Replacements in a minibinder against a Yersiniaceae HTH luxR-type domain-containing protein

The starting design was a 63-residue, three-helix minibinder that sat against a helix and neighbouring loops of its target, an HTH luxR-type domain-containing protein from Yersiniaceae.

Target sequence: MSIIYIERSPLCQLGMKALLAQDILCLSHPSIDFLQNGKTHFNLIIMNFPEKIYLFEEYILFLKHIRALNPKIKTLFFIDKISPLVLSLIARAHPDAILDKKEKTDVVFEMCLALLQQEAPVANGHTWSTKKPPMITPGEVIVLCEIARNESINSIAQRLHLHPKTIYSHLNNASKKFGICNRVELLKMIAML

Starting binder: MRKSLEEVSREEIRKIAEEVYRILKSGKGIMFDMIDKLAEKYGVDFDAVEEIGREVYRRMRRR

The two are predicted to dock like this:
């Protein structure tokens, strides 16, 4: 019965080891090379959200590989910055549960036990919002990730073979979906990740 | 409203780092609510405490 924890914070790595008192493999970032070394069956993967939204595609790729090795593996996102954007991005990974790192320790423990026992955990623990997160389109994901890489609108438009108006349309649509009043607030949200 | 790491003063960083160092040195282990309690005490984001703690942990391992 093995747990893999994708987390860059040593404090959180130590906290999870103390909480679960089981064999936990901690990685600072997803590494497909680790999977190719023939290490072991994992029943639960716990993941933080990466520091930049454009890194999340590596997380999705990692999940694809580990699910191919164990299709029954349970997936928990354990994150500290919960926002509609982050939840919309995480939904693309189809997790079994999402928890806030600020949650009570006994709630975290009970969720991990339920997932390890292959039970369907509490539905209200699957998302933290009272609302379902907005569905973000592939075009919106691509544009937001390019903006997070500090690319100019014109550079994005050229690389994607799109008009700048199309780039602005994606940004405006994303802003509406996340209840953000202006583009400056959206850019701050992206940059703070 | 909690401050991000960029908004935290050097004096606050030093104090947080000292508290994290004491907890790690004590051998008692880190609990998640301890991280949140430090964040609340200093009015900083949870991830600011994590980032400060990462540096403390790194320095402790070099010894």
């Amino acid at each position: 019965m093995s747990i893999i924890y994708i987390e860059r914070s040593p404090l959180c790595q130590l906290g999870m080891k103390a909480l679960l008192a089981q064999d936990i493999l901690c990685l600072s970032h997803p590494s497909i090379d680790f999977l190719q070394n023939g290490k072991t069956h994992f029943n639960l993967i716990i993941m933080n959200f990466p520091e930049k939204i454009y890194l999340f595609e590596e997380y999705i790729l990692f999940l694809k590989h580990i699910r191919a090795l164990n299709p029954k593996i349970k997936t928990l996102f354990f994150i500290d910055k919960i926002s509609p954007l982050v939840l919309s991005l995480i939904a693309r990974a189809h997790p079994d549960a999402i928890l806030d790192k600020k949650e009570k320790t006994d709630v975290v423990f009970e969720m991990c036990l339920a997932l390890l026992q292959q039970e369907a955990p509490v539905a209200n623990g699957h998302t933290w919002s009272t609302k379902k997160p907005p569905m973000i389109t592939p075009g919106e994901v691509i544009v937001l990730c390019e903006i997070a890489r500090n690319e100019s609108i014109n550079s994005i438009a050229q690389r994607l073979h799109l008009h700048p108006k199309t780039i602005y349309s994606h940004l405006n649509n994303a802003s509406k979906k996340f209840g953000i009043c202006n583009r400056v607030e959206l850019l701050k949200m992206i940059a703070m990740l | 409203m909690r401050k991000s790491l960029e908004e935290v003063s050097r004096e606050e960083i030093r104090k947080i780092a000292e508290e994290v160092y004491r907890i790690l040195k004590s051998g008692k282990g880190i609990m998640f609510d301890m991280i949140d309690k430090l964040a609340e005490k200093y009015g900083v984001d949870f991830d600011a405490v994590e980032e400060i703690g990462r540096e403390v942990y790194r320095r402790m391992r070099r010894r």

Binder V20, L24, I30 and I35 gathered around target L11, while binder F32 lay against target C12, G15, M16 and F78. The binder's third helix ran from F46, beside the target loops carrying D80 and K101, to Y57, on target P10 and L14. Along it, D47, E50 and E51 formed salt bridges with target K81, K101 and R8, respectively. All structures and binding effects here were computed, not measured, and reflect how a structure prediction model judged the interface.

1. With E51->L, in the third helix, the binder was predicted to hold the target much less firmly. The glutamate had paired with target R8, which leucine cannot do, and the mutant found no reliable pose. Losing that charge pair was a plausible cause.

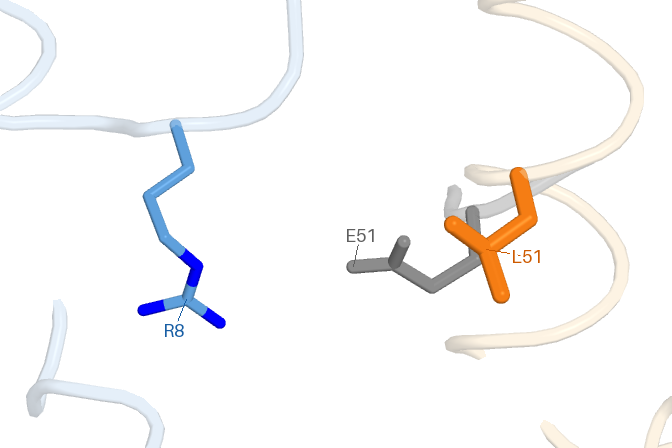
E51->L near target R8, with the old side chain gray, the new one orange and target residues blue. Dashes in these pictures mark polar contacts in a single prediction; the text follows the consensus of the predictions, so the two can differ.

2. Incorporating R2->K, near the binder's N terminus, was expected to reduce affinity sharply. The arginine had only grazed target K102, and lysine kept the positive charge, yet the mutant could not be placed confidently. The contacts did not explain so large a loss.

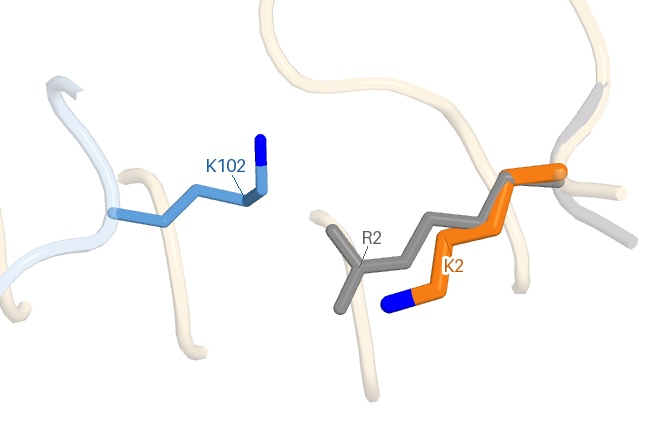
R2->K near target K102, with the mutant laid onto the earlier pose.

3. When I30->L was assessed, the binder underperformed the best design so far in predicted binding. The isoleucine, in the loop between the first two helices, had rested on target L11, and the mutant's pose was uncertain. Leucine is similarly hydrophobic but branches farther from the backbone, so shape probably mattered.

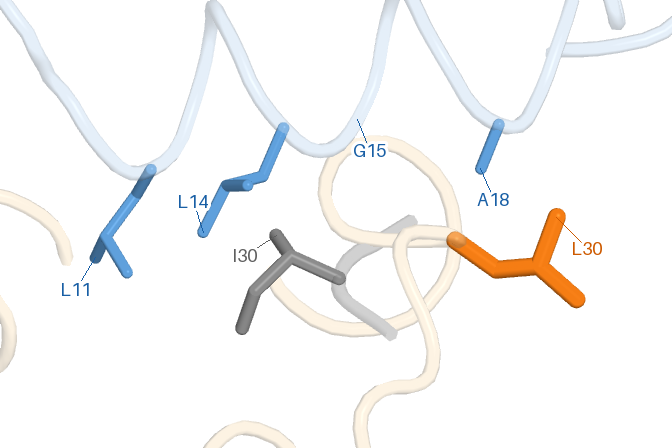
I30->L beside target L11, L14, G15 and A18.

4. When M31->S was applied in the same loop, predicted binding went down. The methionine had only brushed target A18 and T105, and no dependable pose emerged with serine. A short polar side chain may have offered too little nonpolar surface here.

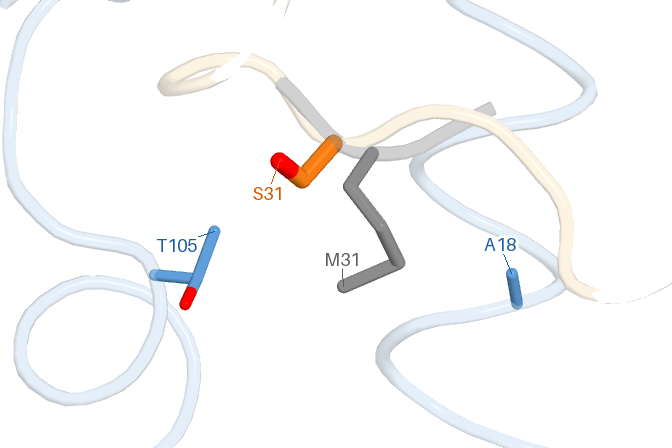
M31->S near target A18 and T105.

5. With D33->S, in the second helix, the modelled binder held the target less firmly. The aspartate had made glancing contact with target T105, and the mutant's placement was unresolved. Serine may have been too short to reach polar partners, though the sparse contacts left this uncertain.

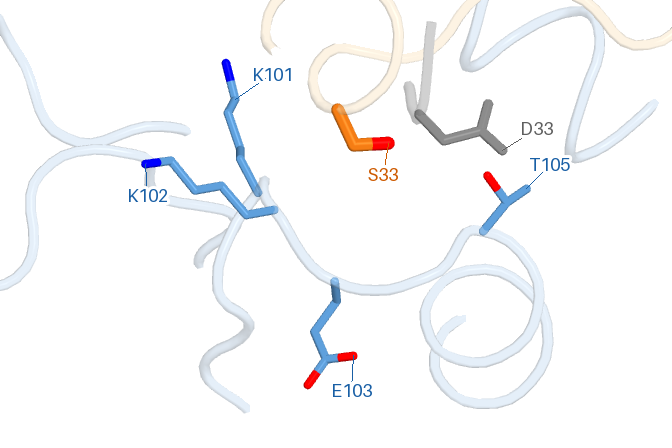
D33->S near target K101, K102, E103 and T105.

6. Incorporating G29->A, in the loop after the first helix, was predicted to boost affinity, and this mutant became the best design so far. Glycine had made no consistent contact, whereas alanine settled against target G15, A18 and L19. The pose also shifted: binder M31 gained target G15, L19 and F78, binder V20 and L24 left target L11, and binder F32 left target G15. A methyl group probably suited the shallow surface beside the target's glycine, and may also have stiffened the loop.

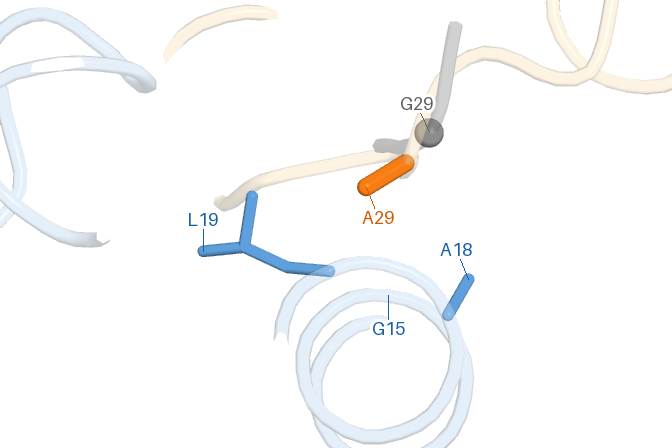
G29->A against target G15, A18 and L19, with the old binder laid onto the new pose.

7. Assessed on this new background, L24->V fell far below the best design so far in predicted binding. The leucine, in the first helix, now only skimmed target L14, and the mutant had no trustworthy pose. So light a contact hardly explained the drop; the shorter, less helix-friendly valine may have disturbed the binder's own packing.

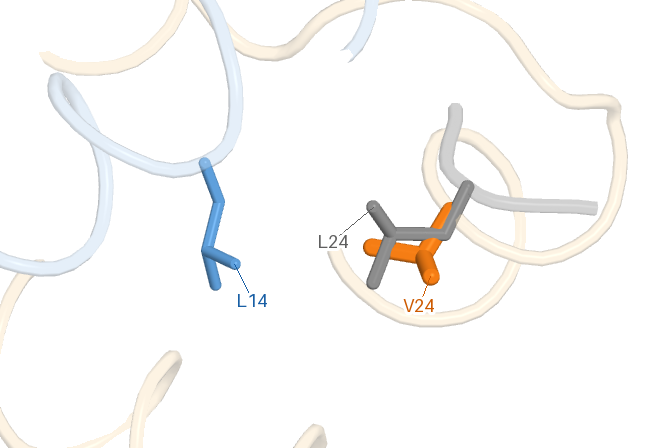
L24->V near target L14.

8. When G53->A was applied in the third helix, computed binding dropped steeply. The glycine had just touched target L11, and with alanine the complex could not be modelled confidently. There may have been no room for even a methyl group.

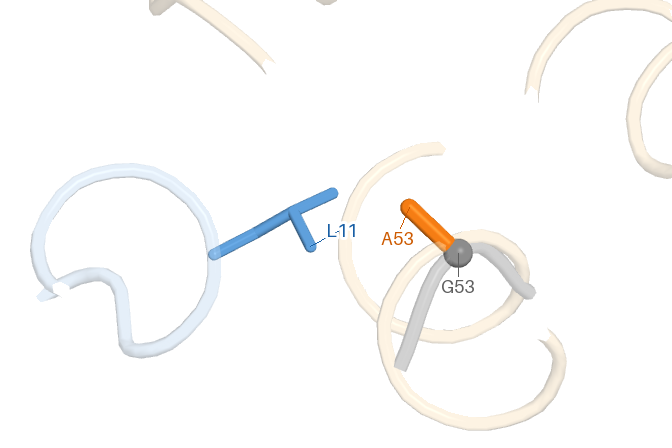
G53->A near target L11, with the mutant laid onto the earlier pose.

9. With E50->V, the binder was expected to hold the target far less firmly. In the shifted pose, this third-helix glutamate lay against target S9, P10 and L11, hydrogen bonding to S9 and the L11 backbone. Valine's side chain cannot make those bonds, which probably explained why no convincing pose remained.

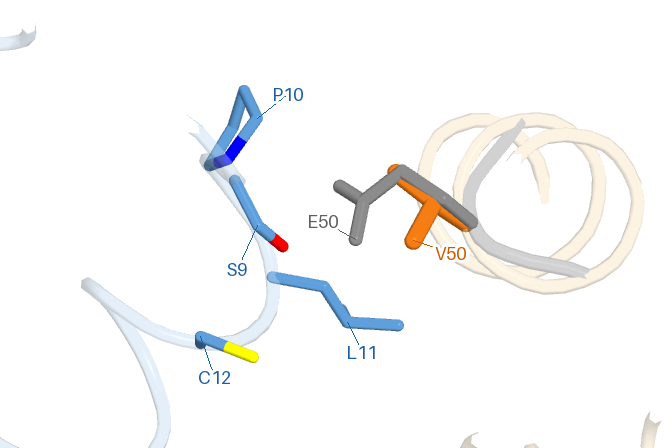
E50->V at target S9, P10, L11 and C12, with the mutant laid onto the earlier pose.

10. Incorporating Y57->K, farther along that helix, reduced predicted affinity. Lysine still lay on target L14, as tyrosine had, and binder F32 gained contact with target K102. A broad ring presumably covered the leucine better than a flexible, charged chain.

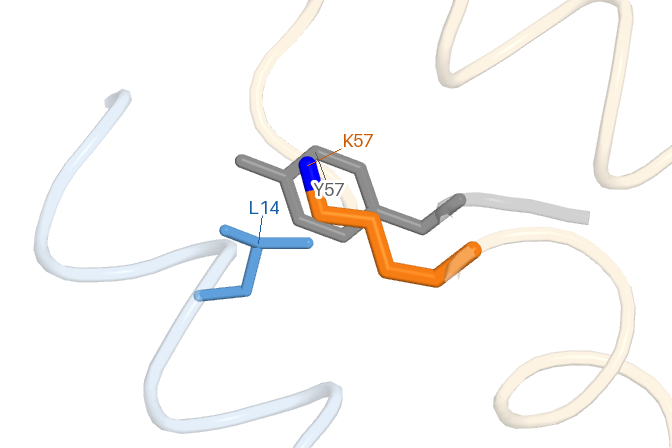
Y57->K against target L14.

11. When E50->K was assessed, the binder was predicted to underperform the best design so far by a wide margin, and its pose was again uncertain. Lysine has length and polarity but cannot accept hydrogen bonds as glutamate does. Together with the valine result, this suggested that target S9 and the L11 backbone needed an acceptor.

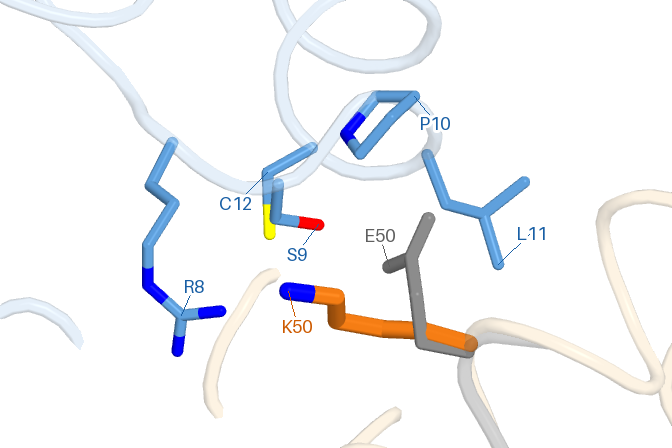
E50->K at target R8, S9, P10, L11 and C12, with the mutant laid onto the earlier pose.

12. When F32->Y was applied in the second helix, predicted binding rose greatly, and this mutant became the best design so far. Tyrosine kept the phenylalanine's contacts with target C12, D80 and K101, reached target K102 and hydrogen bonded to D80, although binder M31 lost target F78. The added hydroxyl probably satisfied the aspartate without sacrificing the ring's packing.

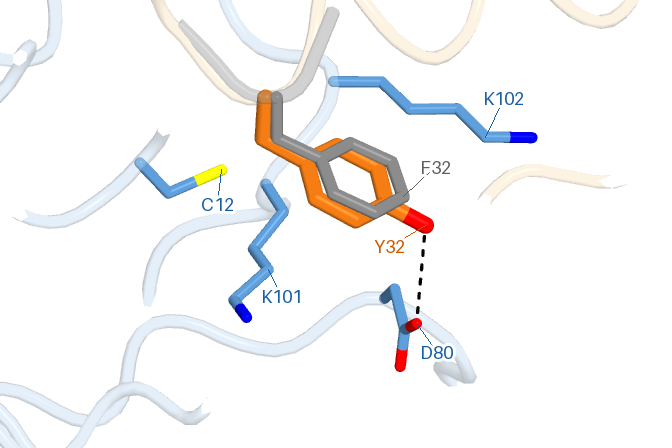
F32->Y among target C12, D80, K101 and K102.

13. With D47->Y, in the third helix, the binder was predicted to hold the target less firmly. The aspartate had by now formed a salt bridge with target R8, whereas tyrosine found no lasting partner. The arginine apparently favored an opposite charge over a ring.

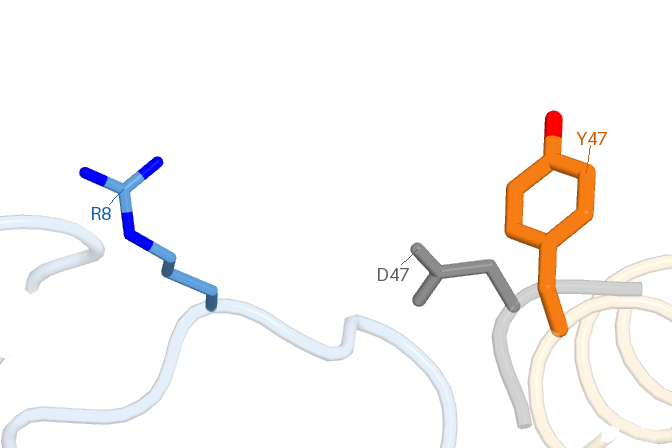
D47->Y near target R8.

14. Incorporating G53->V lowered computed affinity sharply. Valine pressed on target L11, which glycine had only grazed. Binder M31 regained target F78 and binder D33 hydrogen bonded to target T105, but binder A29 lost target G15, I30 lost target L11, and Y32 lost its bond to target D80. As with alanine, added bulk seemed to interfere with close seating.

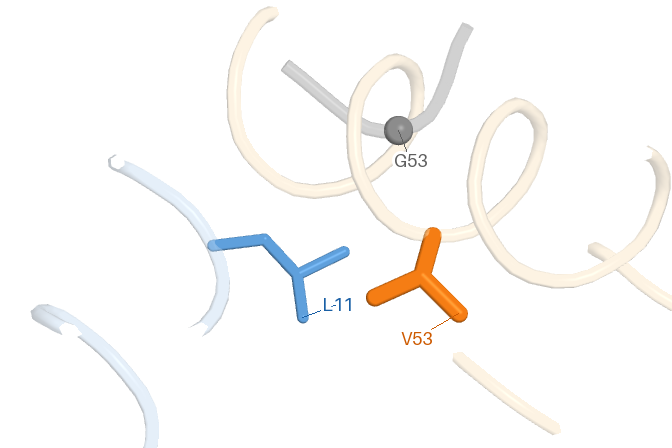
G53->V against target L11.

15. Assessed next, D33->N outperformed the best design so far in predicted binding and replaced it. Asparagine retained the aspartate's contact with target K102 and added hydrogen bonds to target T105 and the backbone of target E103. Its amide can both donate and accept, which probably suited this loop. Serine, tried before the pose shifted, had lacked the same reach.

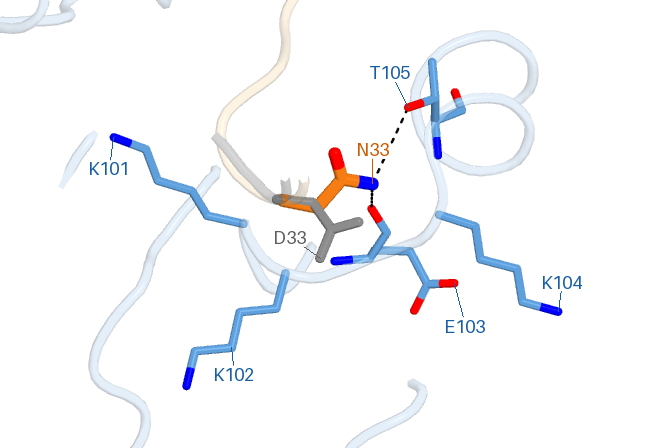
D33->N beside target K101, K102, E103, K104 and T105.

16. When F46->M was applied in the third helix, predicted binding fell. The phenylalanine had lightly touched target S9 and C12, while methionine made no stable contact. Binder E50 also lost its packing against target S9 and L11 and its bond to the L11 backbone, suggesting that the ring had helped position it.

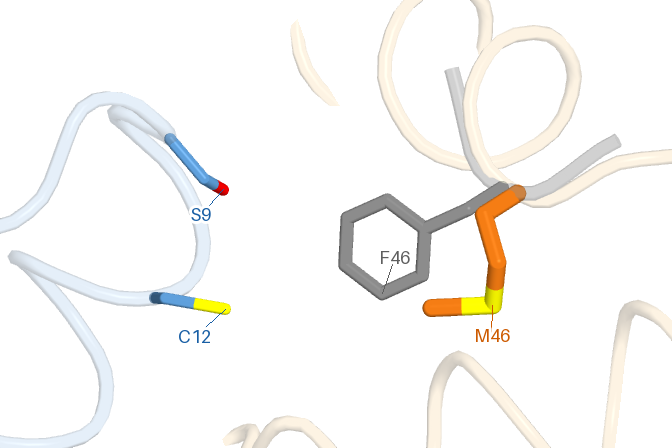
F46->M near target S9 and C12.

The best design overall carried G29->A, F32->Y and D33->N. It was predicted to bind far better than the start, with a confidently modelled interface.

Final binder: MRKSLEEVSREEIRKIAEEVYRILKSGKAIMYNMIDKLAEKYGVDFDAVEEIGREVYRRMRRR

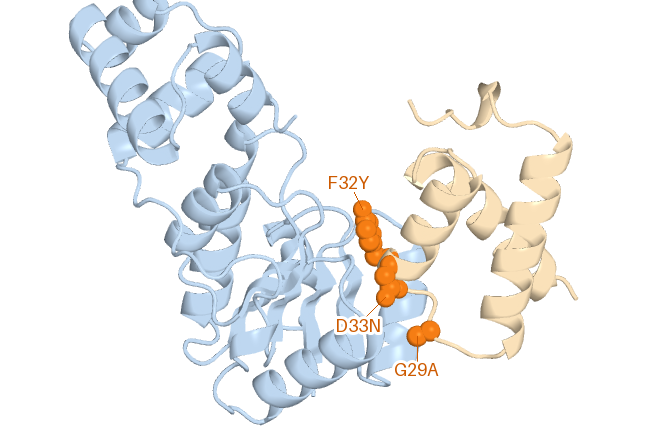
The final complex, with the target pale blue, the binder pale orange and side chains that differ from the start as orange spheres.

For this target, the predictions favored nonpolar cover along its helix and well-matched polar groups at the edges. Binder A29 supplied a small side chain against target G15, A18 and L19, with the longer M31 alongside. Binder I30 and I35 covered target L11, and R54 and Y57 lay on target P10 and L14. The polar anchors were binder Y32, a ring with a hydroxyl for target D80; N33, an amide for target T105 and the E103 backbone; and E50, an acceptor for target S9 and the L11 backbone.

The predictions disfavored adding a side chain at binder G53, removing an acid facing target R8, or replacing E50 with a nonpolar or positive residue. They also favored keeping binder R2, L24, I30 and F46, where even conservative replacements weakened computed binding.